# Design review: a nanobody against a GBBH-like N-terminal domain protein

The target is a bacterial gamma-butyrobetaine hydroxylase-like N-terminal domain-containing protein.

Target sequence: MTENNFALFPNSLKKQGDDSLFIDWNDGHQGILGWKHLRGNCPCATCRDERDKPANPFHILKPSELVQPAPTSLVPVGHYAYRIVWNDGHDSGIYTLESLRALCQCQECIAKKTTT

Starting nanobody, numbered sequentially along the chain: QVKLEESGGGLVQAGGSLRLSCAASGRTFDINRDGWFRQTPGKERELVAAINLPGGYTHYADSVKGRFTISRDNAKSTVYLQMNSLKPEDTAVYYCAAYIVLEDYDYWGPGTQVTVSS

Predicted structure:
């Protein structure tokens, strides 16, 4: 499949309460993504490296790790992604549209992940 | 703060063309959606065309489909409305708008008059 007429894109994005992003996708899917989930799955190299490290039993939580993650800016990048600037100052994560779809936490998507 | 400024309006003969521009300044990097609206005296402002970011997804009112094209220059934070095959019914004040998701708010320009004579 080499044609791009099935490209995934959002029809709209909206805040959903204080803790989530709602996305109405062009294929009809109604997505929801928690900001905490998005922050924990930040795709930048530093965040990926931290997720791959062995657990450190002496890790002391920073004040920023005790605060509910919230975005301060949602910046479109090119035609394919958003950069999210976080309230902890982190801003190096570029979330492609495909990665946002893969991170969906709606009931349908959660059910698929638990049954597969 | 986002500030919007339309240009390109004016008087044109039926069947003619105009290109409207909307330059955005200020904190433009947060804009999720740009739109063009129009209003005639005594009527409510109606959506003409919209373009979402990133993807560039467009939407048009039925009355302008095939005649009008919205586009955006992301580097200049400028959105355009190419209006072809203009009709007297297209006469209105045209407003550009920019929507910021995290603010849940539409910013508006002051508007530009388009008059299509028969």
């Amino acid at each position: 499949m080499t044609e791009n007429n099935f490209a995934l894109f959002p029809n709209s994005l909206k805040k959903q309460g204080d803790d989530s992003l709602f996305i109405d996708w062009n294929d009809g899917h109604q997505g929801i993504l928690g900001w905490k989930h998005l922050r924990g799955n930040c795709p930048c190299a530093t965040c990926r490296d931290e997720r791959d490290k062995p657990a450190n039993p002496f890790h002391i939580l920073k004040p920023s790790e005790l605060v509910q993650p919230a975005p301060t800016s949602l910046v479109p990048v090119g035609h394919y992604a958003y950069r999210i600037v976080w309230n902890d100052g982190h801003d190096s994560g570029i979330y492609t549209l495909e990665s946002l779809r893969a991170l969906c936490q709606c009931q349908e998507c959660i059910a698929k992940k638990t049954t597969t | 703060q986002v500030k919007l400024e339309e240009s390109g309006g004016g008087l044109v003969q039926a069947g003619g063309s105009l290109r409207l521009s909307c330059a955005a300044s200020g904190r433009t990097f947060d804009i999720n959606r740009d739109g063009w609206f129009r209003q005639t005296p005594g009527k409510e402002r109606e959506l003409v065309a919209a373009i979402n970011l990133p993807g560039g997804y467009t939407h048009y009112a039925d009355s302008v489909k095939g005649r009008f094209t919205i586009s955006r220059d992301n580097a200049k934070s400028t959105v355009y409305l190419q209006m072809n095959s203009l009709k007297p019914e297209d006469t209105a004040v045209y407003y550009c708008a920019a929507y910021i998701v995290l603010e849940d708010y539409d910013y508006w320009g002051p508007g530009t008059q388009v008059t299509v004579s028969s």

Every structure and every binding outcome below was computed, not measured.

## D30G/Y57N

The first design changed CDR1 and CDR2 together. In the starting binder, D30 hydrogen-bonded to target S73, and Y57 packed against target F9. D30G removed the charged side chain; Y57N replaced an aromatic ring with a small polar group.

The interface with the target after D30G/Y57N was predicted to be plausibly less stable, so the start remained the best design. Neither new residue was placed with confidence. Losing the acid near S73 and the ring near F9 may both have hurt, but the pair doesn't separate them.

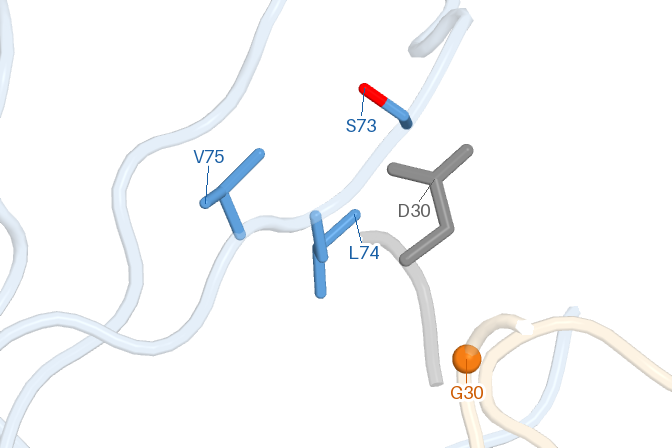
D30G near target residues S73, L74 and V75, with the old side chain in gray, the new one in orange and the target in blue. Dashes in these pictures mark polar contacts in a single prediction; the description keeps to bonds found in a majority of the models.

## N32I/D104N

N32 in CDR1 hydrogen-bonded to target Y82. D104 in CDR3 had no steady contact with the target. The swaps made the first residue apolar and took the charge off the second.

Status of N32I/D104N: predicted affinity improved over the running best, and both swaps were carried forward. I32 now packed on target L13, P76 and Y82, while the N104 side chain hydrogen-bonded to the backbone of K15 and packed against that residue. L102 lost its packing on L74. Isoleucine probably suits the apolar surface of L13 and P76 better than asparagine did, though N104 may deserve part of the credit.

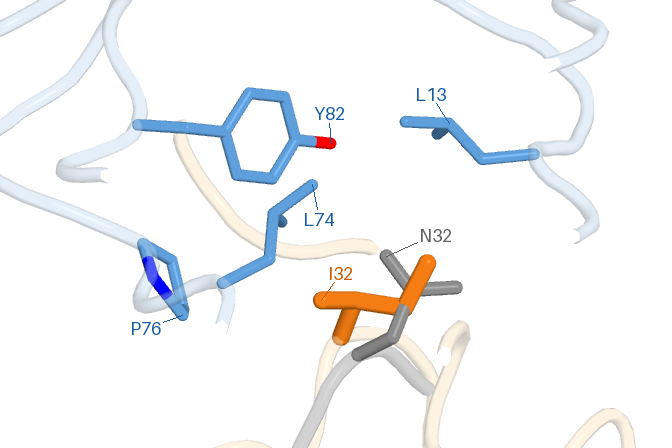
N32I beside target residues L13, L74, P76 and Y82.

## D30W/R33T/P54L

D30 now only grazed target S73, L74 and V75, and R33, also in CDR1, made similarly light contact with N11 and S12. P54 in CDR2 was far more engaged, packing on P76, H79, Y80, A81 and Y82. The swaps brought in a large aromatic, a short polar residue and a flexible aliphatic one.

It would seem that D30W/R33T/P54L leaves predicted affinity for the target much lower, and the best design so far stood. None of the new side chains had a trustworthy position. P54 had the most contact to lose, which makes P54L a reasonable suspect but not a proven one.

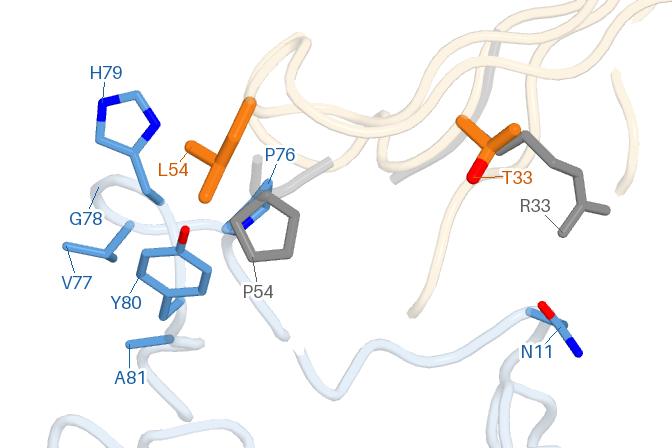
P54L and R33T laid onto the earlier design's pose, near target residues N11, P76, V77, G78, H79, Y80 and A81.

## I32V/Y57F/N104E

I32 packed on target L13, P76 and Y82; Y57 packed on F9; N104 bonded to the backbone of K15. I32V trimmed the side chain slightly, Y57F removed a hydroxyl, and N104E swapped a neutral amide for a longer, negatively charged group.

If you make I32V/Y57F/N104E in this binder, predicted binding to the target goes down sharply. The design was dropped. The model gave no dependable contacts for the three replacements, so the cause can't be assigned, and two of the swaps were mild enough to make so large a drop hard to explain.

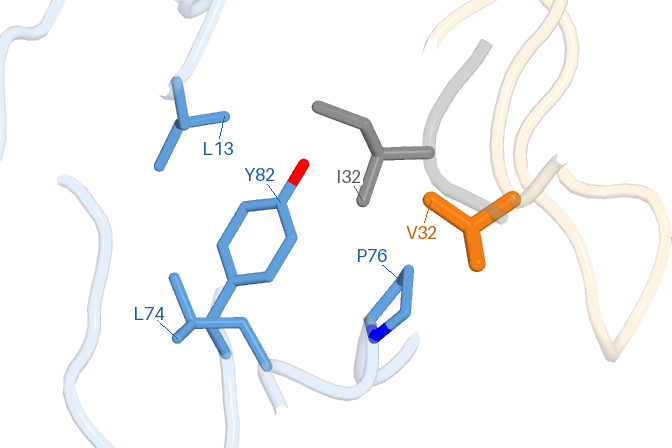
I32V near target residues L13, L74, P76 and Y82.

## F29L/P54Y/G55D

F29 in CDR1 packed on target V75. P54 packed on P76, H79, Y80, A81 and Y82, and its neighbor G55 made a backbone-to-backbone hydrogen bond with H79. Leucine, tyrosine and aspartate took their places.

The binder with F29L/P54Y/G55D should, by prediction, bind the target far less avidly than the running best, which was kept. The new contacts couldn't be resolved. Added bulk at 54 and 55 may have disturbed this part of CDR2, but F29L changed at the same time.

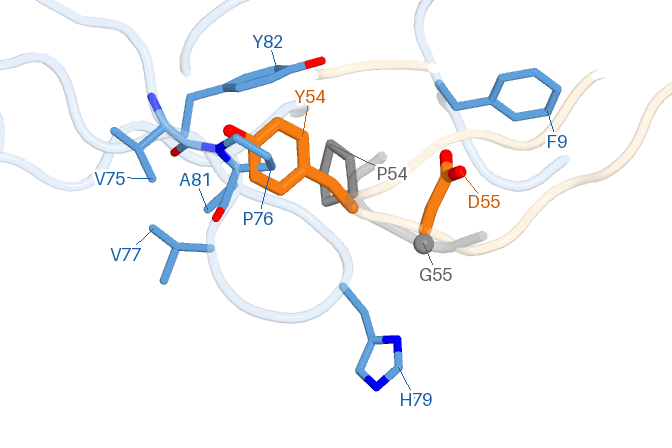
P54Y and G55D laid onto the earlier design's pose, near target residues F9, V75, P76, V77, H79, A81 and Y82.

## Y57R

This design changed one CDR2 position alone. Y57 packed on target F9, and the swap replaced its aromatic ring with a long, positively charged side chain.

Entry type: variant. Change: Y57R. Verdict: predicted neutral for binding. It was not carried forward. R57 still packed on F9, probably because arginine is long enough to cover the phenylalanine about as well as tyrosine does.

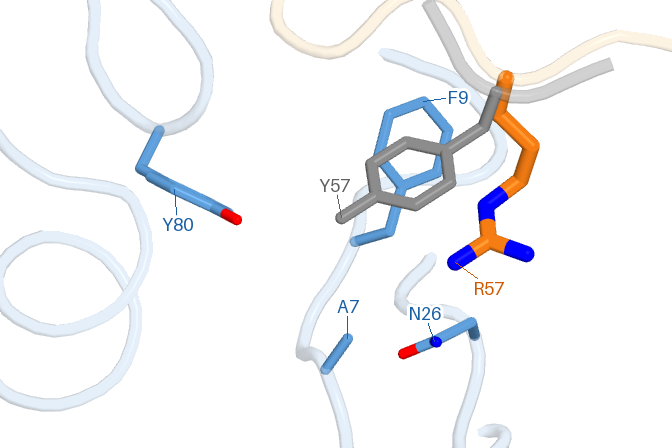
Y57R near target residues A7, F9, N26 and Y80.

## L53W

L53 in CDR2 did two jobs: its side chain packed on target P76, and its backbone hydrogen-bonded to Y82. The swap kept the position apolar but made it much larger and aromatic.

The interface with the target after L53W was predicted to be plausibly much less stable, and L53 stayed. No reliable pose came with the result, so the contacts don't explain it.

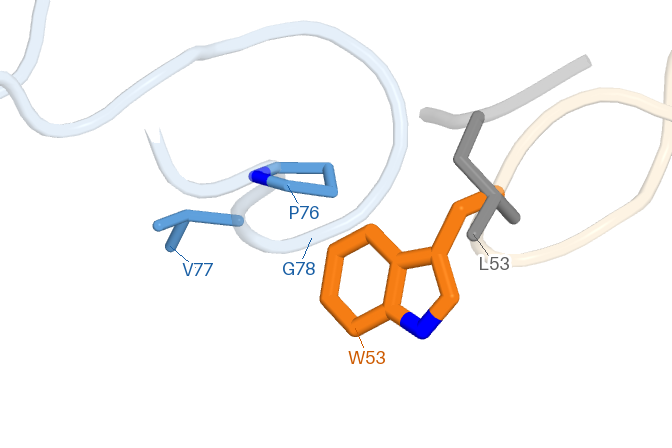
L53W laid onto the earlier design's pose, near target residues P76, V77 and G78.

## P54Y/G55T/L102Q

P54 and G55 held their places against target residues P76 to Y82 as before. L102 in CDR3 packed on W35, P71, T72 and S73. Here both CDR2 residues became bulkier, and the CDR3 leucine became a polar glutamine.

Status of P54Y/G55T/L102Q: predicted affinity strongly diminished versus the running best, which did not change. The replacements had no well-defined positions. Glutamine probably suits the surroundings of W35 and P71 less well than leucine, but the CDR2 swaps could equally have driven the loss.

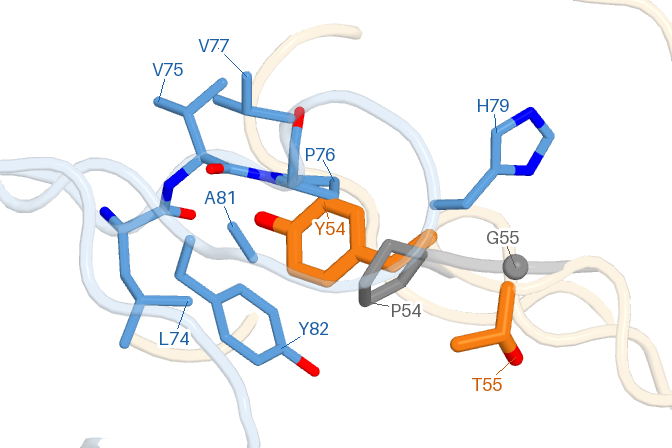
P54Y and G55T laid onto the earlier design's pose, near target residues L74, V75, P76, V77, H79, A81 and Y82.

## Y99S

This was a single swap in CDR3. The Y99 side chain hydrogen-bonded to the backbone of target L13. Serine kept a hydroxyl but lost the aromatic ring and most of the reach.

It would seem that Y99S leaves predicted affinity for the target much lower, so Y99 was retained. The pose around S99 was too uncertain to read. Since nothing else changed, the loss belongs to this position, and the likely reason is that serine is too short to replace tyrosine's bond to L13.

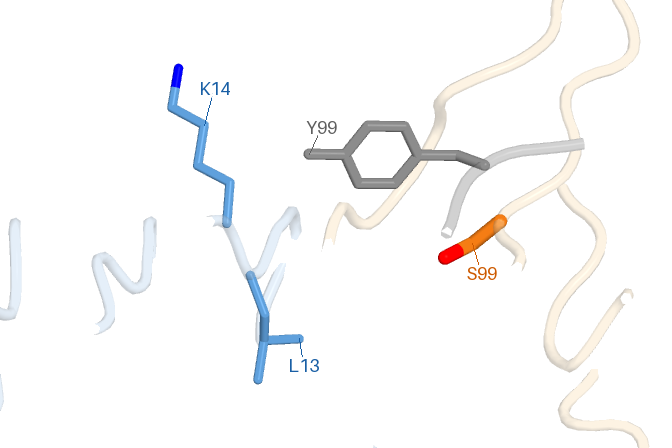
Y99S near target residues L13 and K14.

## N52I

N52 in CDR2 only brushed target N11. The swap replaced its polar amide with a branched, apolar side chain.

If you make N52I in this binder, predicted binding to the target goes up. The swap was carried forward. I52 packed on N11, and L102 regained its packing on L74, while P54 let go of P76. The apolar bulk at 52 probably makes fuller contact than the asparagine did.

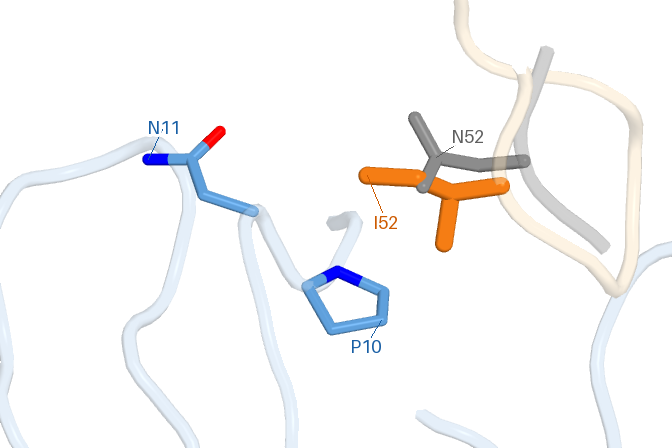
N52I near target residues P10 and N11.

## I31N/L53V/Y57R

I31 in CDR1 lightly touched target P76. L53 packed on P76 and bonded to Y82 through its backbone, and Y57 packed on F9. The swaps made 31 polar, shortened 53 and put arginine at 57 again.

The binder with I31N/L53V/Y57R should, by prediction, bind the target far less avidly than the running best, and it was set aside. Its contacts were not confidently modelled. Y57R had looked neutral by itself, so suspicion falls on I31N, L53V or the combination; both reduce apolar surface near P76.

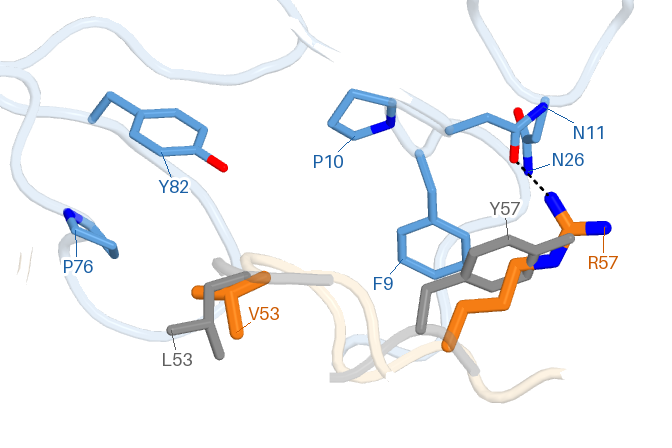
L53V and Y57R near target residues F9, P10, N11, N26, P76 and Y82.

## I32W/V101I

I32 packed on target L13 and P76. V101 in CDR3 packed on L13, K14 and L74. Both swaps stayed apolar and added size, a great deal at 32 and a little at 101.

Entry type: variant. Change: I32W/V101I. Verdict: predicted strongly destabilizing for binding. I32 and V101 were kept. Neither new side chain could be placed. Both positions meet the target at L13, so extra bulk may be poorly tolerated there, with the larger I32W the more obvious suspect.

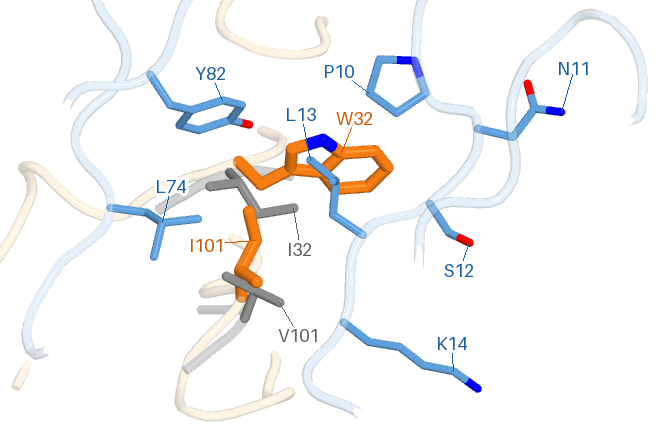
I32W and V101I near target residues P10, N11, S12, L13, K14, L74 and Y82.

## Y57R, with I52 in place

The same swap was tried on the newer background, where Y57 still packed on target F9.

The interface with the target after Y57R was predicted to be plausibly as stable as before, and the design was not adopted. R57 again packed on F9, and the backbone of L102 gained a hydrogen bond to K15. Tyrosine and arginine seem interchangeable here, probably because both can cover the phenylalanine.

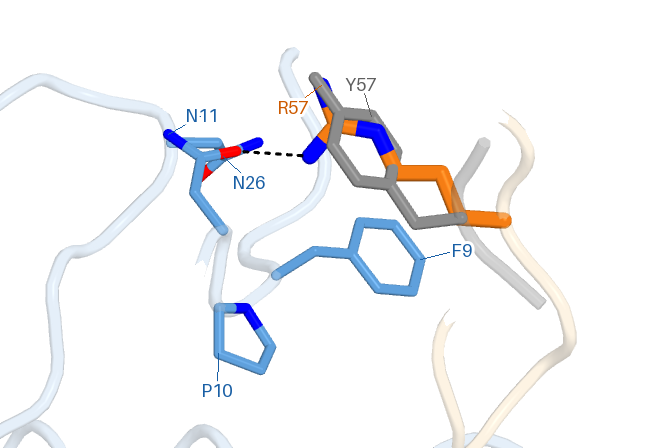
Y57R near target residues F9, P10, N11 and N26.

## I32N/L53W/P54L

This design returned 32 to its original asparagine, in place of the isoleucine packed on target L13 and P76. It also replaced L53, which contacted P76 and Y82, and P54, which packed on H79, Y80, A81, Y82 and L97.

Status of I32N/L53W/P54L: predicted affinity strongly diminished versus the running best, which stood. No contact of the new residues was dependable. Restoring a polar group at 32 probably cost apolar packing, but three simultaneous swaps leave the blame shared.

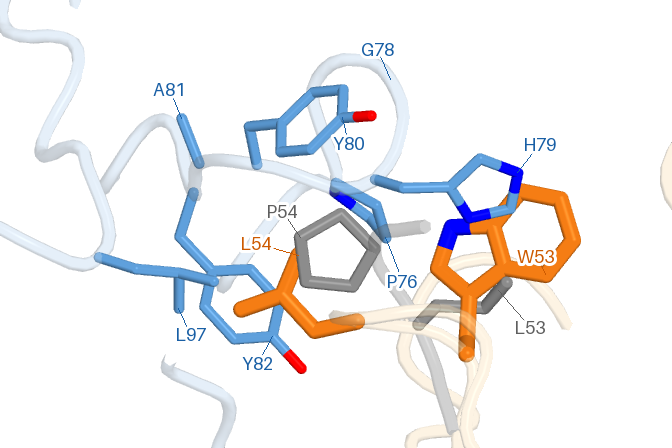
P54L and L53W near target residues P76, G78, H79, Y80, A81, Y82 and L97.

## F29T/L53W/Y57R

F29 packed on target V75, L53 on P76 with its backbone bond to Y82, and Y57 on F9. The swaps put a small polar residue at 29, tryptophan at 53 and arginine at 57.

It would seem that F29T/L53W/Y57R leaves predicted affinity for the target higher, and all three swaps were carried forward. T29 merely skimmed V75 and P76. W53 kept both the packing on P76 and the backbone bond to Y82, and R57 kept F9. Elsewhere, D30 regained its hydrogen bond to S73 and P54 its packing on P76, while I52 lost its packing on N11. Y57R alone had been neutral, so the gain probably came from F29T, L53W or the combination. Why L53W did well here after a large predicted loss on its own is not clear from the contacts.

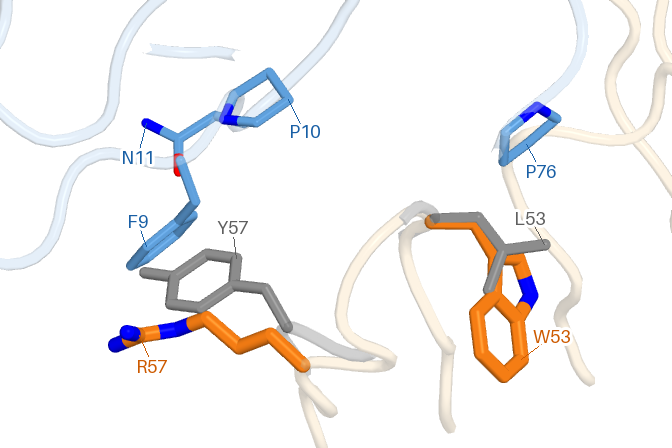
L53W and Y57R near target residues F9, P10, N11 and P76.

## I52N/P54L/N104G

I52 now barely reached target P10 and N11. P54 packed on P76, H79, Y80, A81, Y82 and L97, and N104 bonded to the backbone of K15. The swaps restored asparagine at 52, put leucine at 54 and removed the side chain at 104.

If you make I52N/P54L/N104G in this binder, predicted binding to the target goes down sharply. The best design so far was unchanged. The new poses were unreliable. Glycine has no side chain to bond with K15's backbone, which is one probable cost among several.

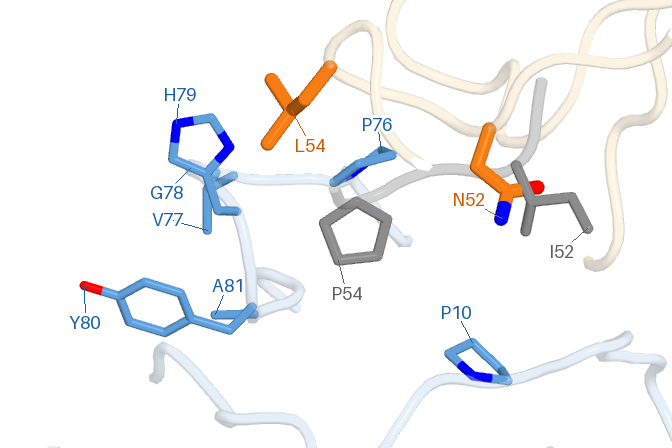
P54L and I52N laid onto the earlier design's pose, near target residues P10, P76, V77, G78, H79, Y80 and A81.

## T29S/P54G/Y99S

T29 made only slight contact with target V75 and P76, while P54 still packed on P76 through L97 and Y99 still bonded to the backbone of L13. T29S was a small trim, P54G stripped away the proline ring, and Y99S repeated an earlier swap.

The binder with T29S/P54G/Y99S should, by prediction, bind the target far less avidly than the running best. It was not adopted, and it offered no confident contacts to inspect. Y99S had been costly alone and may account for much of the loss; the share due to P54G is unknown.

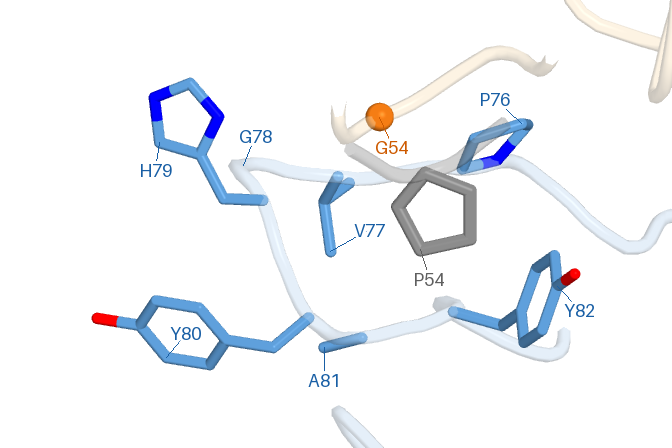
P54G laid onto the earlier design's pose, near target residues P76, V77, G78, H79, Y80, A81 and Y82.

## The best design overall

The best design was the one that gained F29T/L53W/Y57R on top of N32I/D104N and N52I. Its binding was predicted to be far better than the start's.

Best binder sequence: QVKLEESGGGLVQAGGSLRLSCAASGRTTDIIRDGWFRQTPGKERELVAAIIWPGGRTHYADSVKGRFTISRDNAKSTVYLQMNSLKPEDTAVYYCAAYIVLENYDYWGPGTQVTVSS

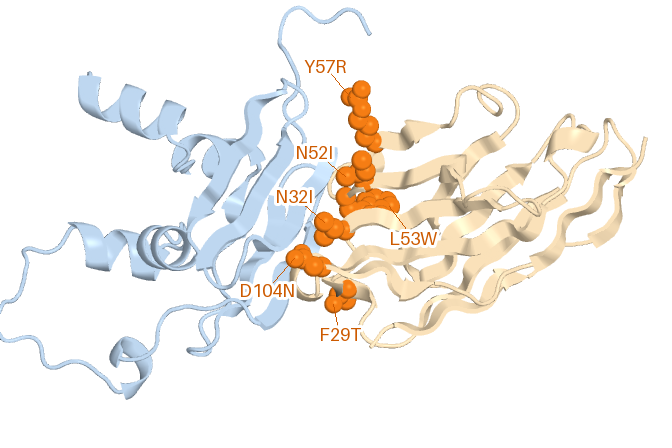
The whole complex, with the target in pale blue, the binder in pale orange and the side chains that differ from the start as orange spheres.

## What this target wants from a binder

The predictions favor apolar packing backed by a few well-placed hydrogen bonds. At 32, isoleucine packs on target L13 and P76; valine, tryptophan and asparagine there all appeared in designs that fared much worse, though never alone. In CDR3, V101 and L102 cover L13, K14, L74 and the area around W35 and P71. Keep them apolar, and treat added size at 101 or polarity at 102 with caution.

Y99 is the clearest requirement: swapping it for serine, with nothing else changed, carried a large predicted cost, probably through its bond to the backbone of L13. N104 is favored for its bond to the backbone of K15; glutamate and glycine there came only in losing groups.

In CDR2, keep P54 and G55 against the stretch from P76 to Y82. Leucine, tyrosine and glycine at 54, and aspartate and threonine at 55, all came with large predicted losses, always alongside other swaps. Isoleucine at 52 was favored on its own. Position 57 needs something that covers F9, and tyrosine and arginine served equally well. Position 53 depends on context: tryptophan alone was predicted to be much worse, yet it belongs to the best design, so test it together with its neighbors.

In CDR1, D30 can bond to S73, and its replacements appeared only in weaker designs. Position 29 may be tolerant, since threonine with little contact sits in the best design. What to avoid, on these predictions, is a short side chain at 99, a polar one at 32 and any casual change to the P54 and G55 turn.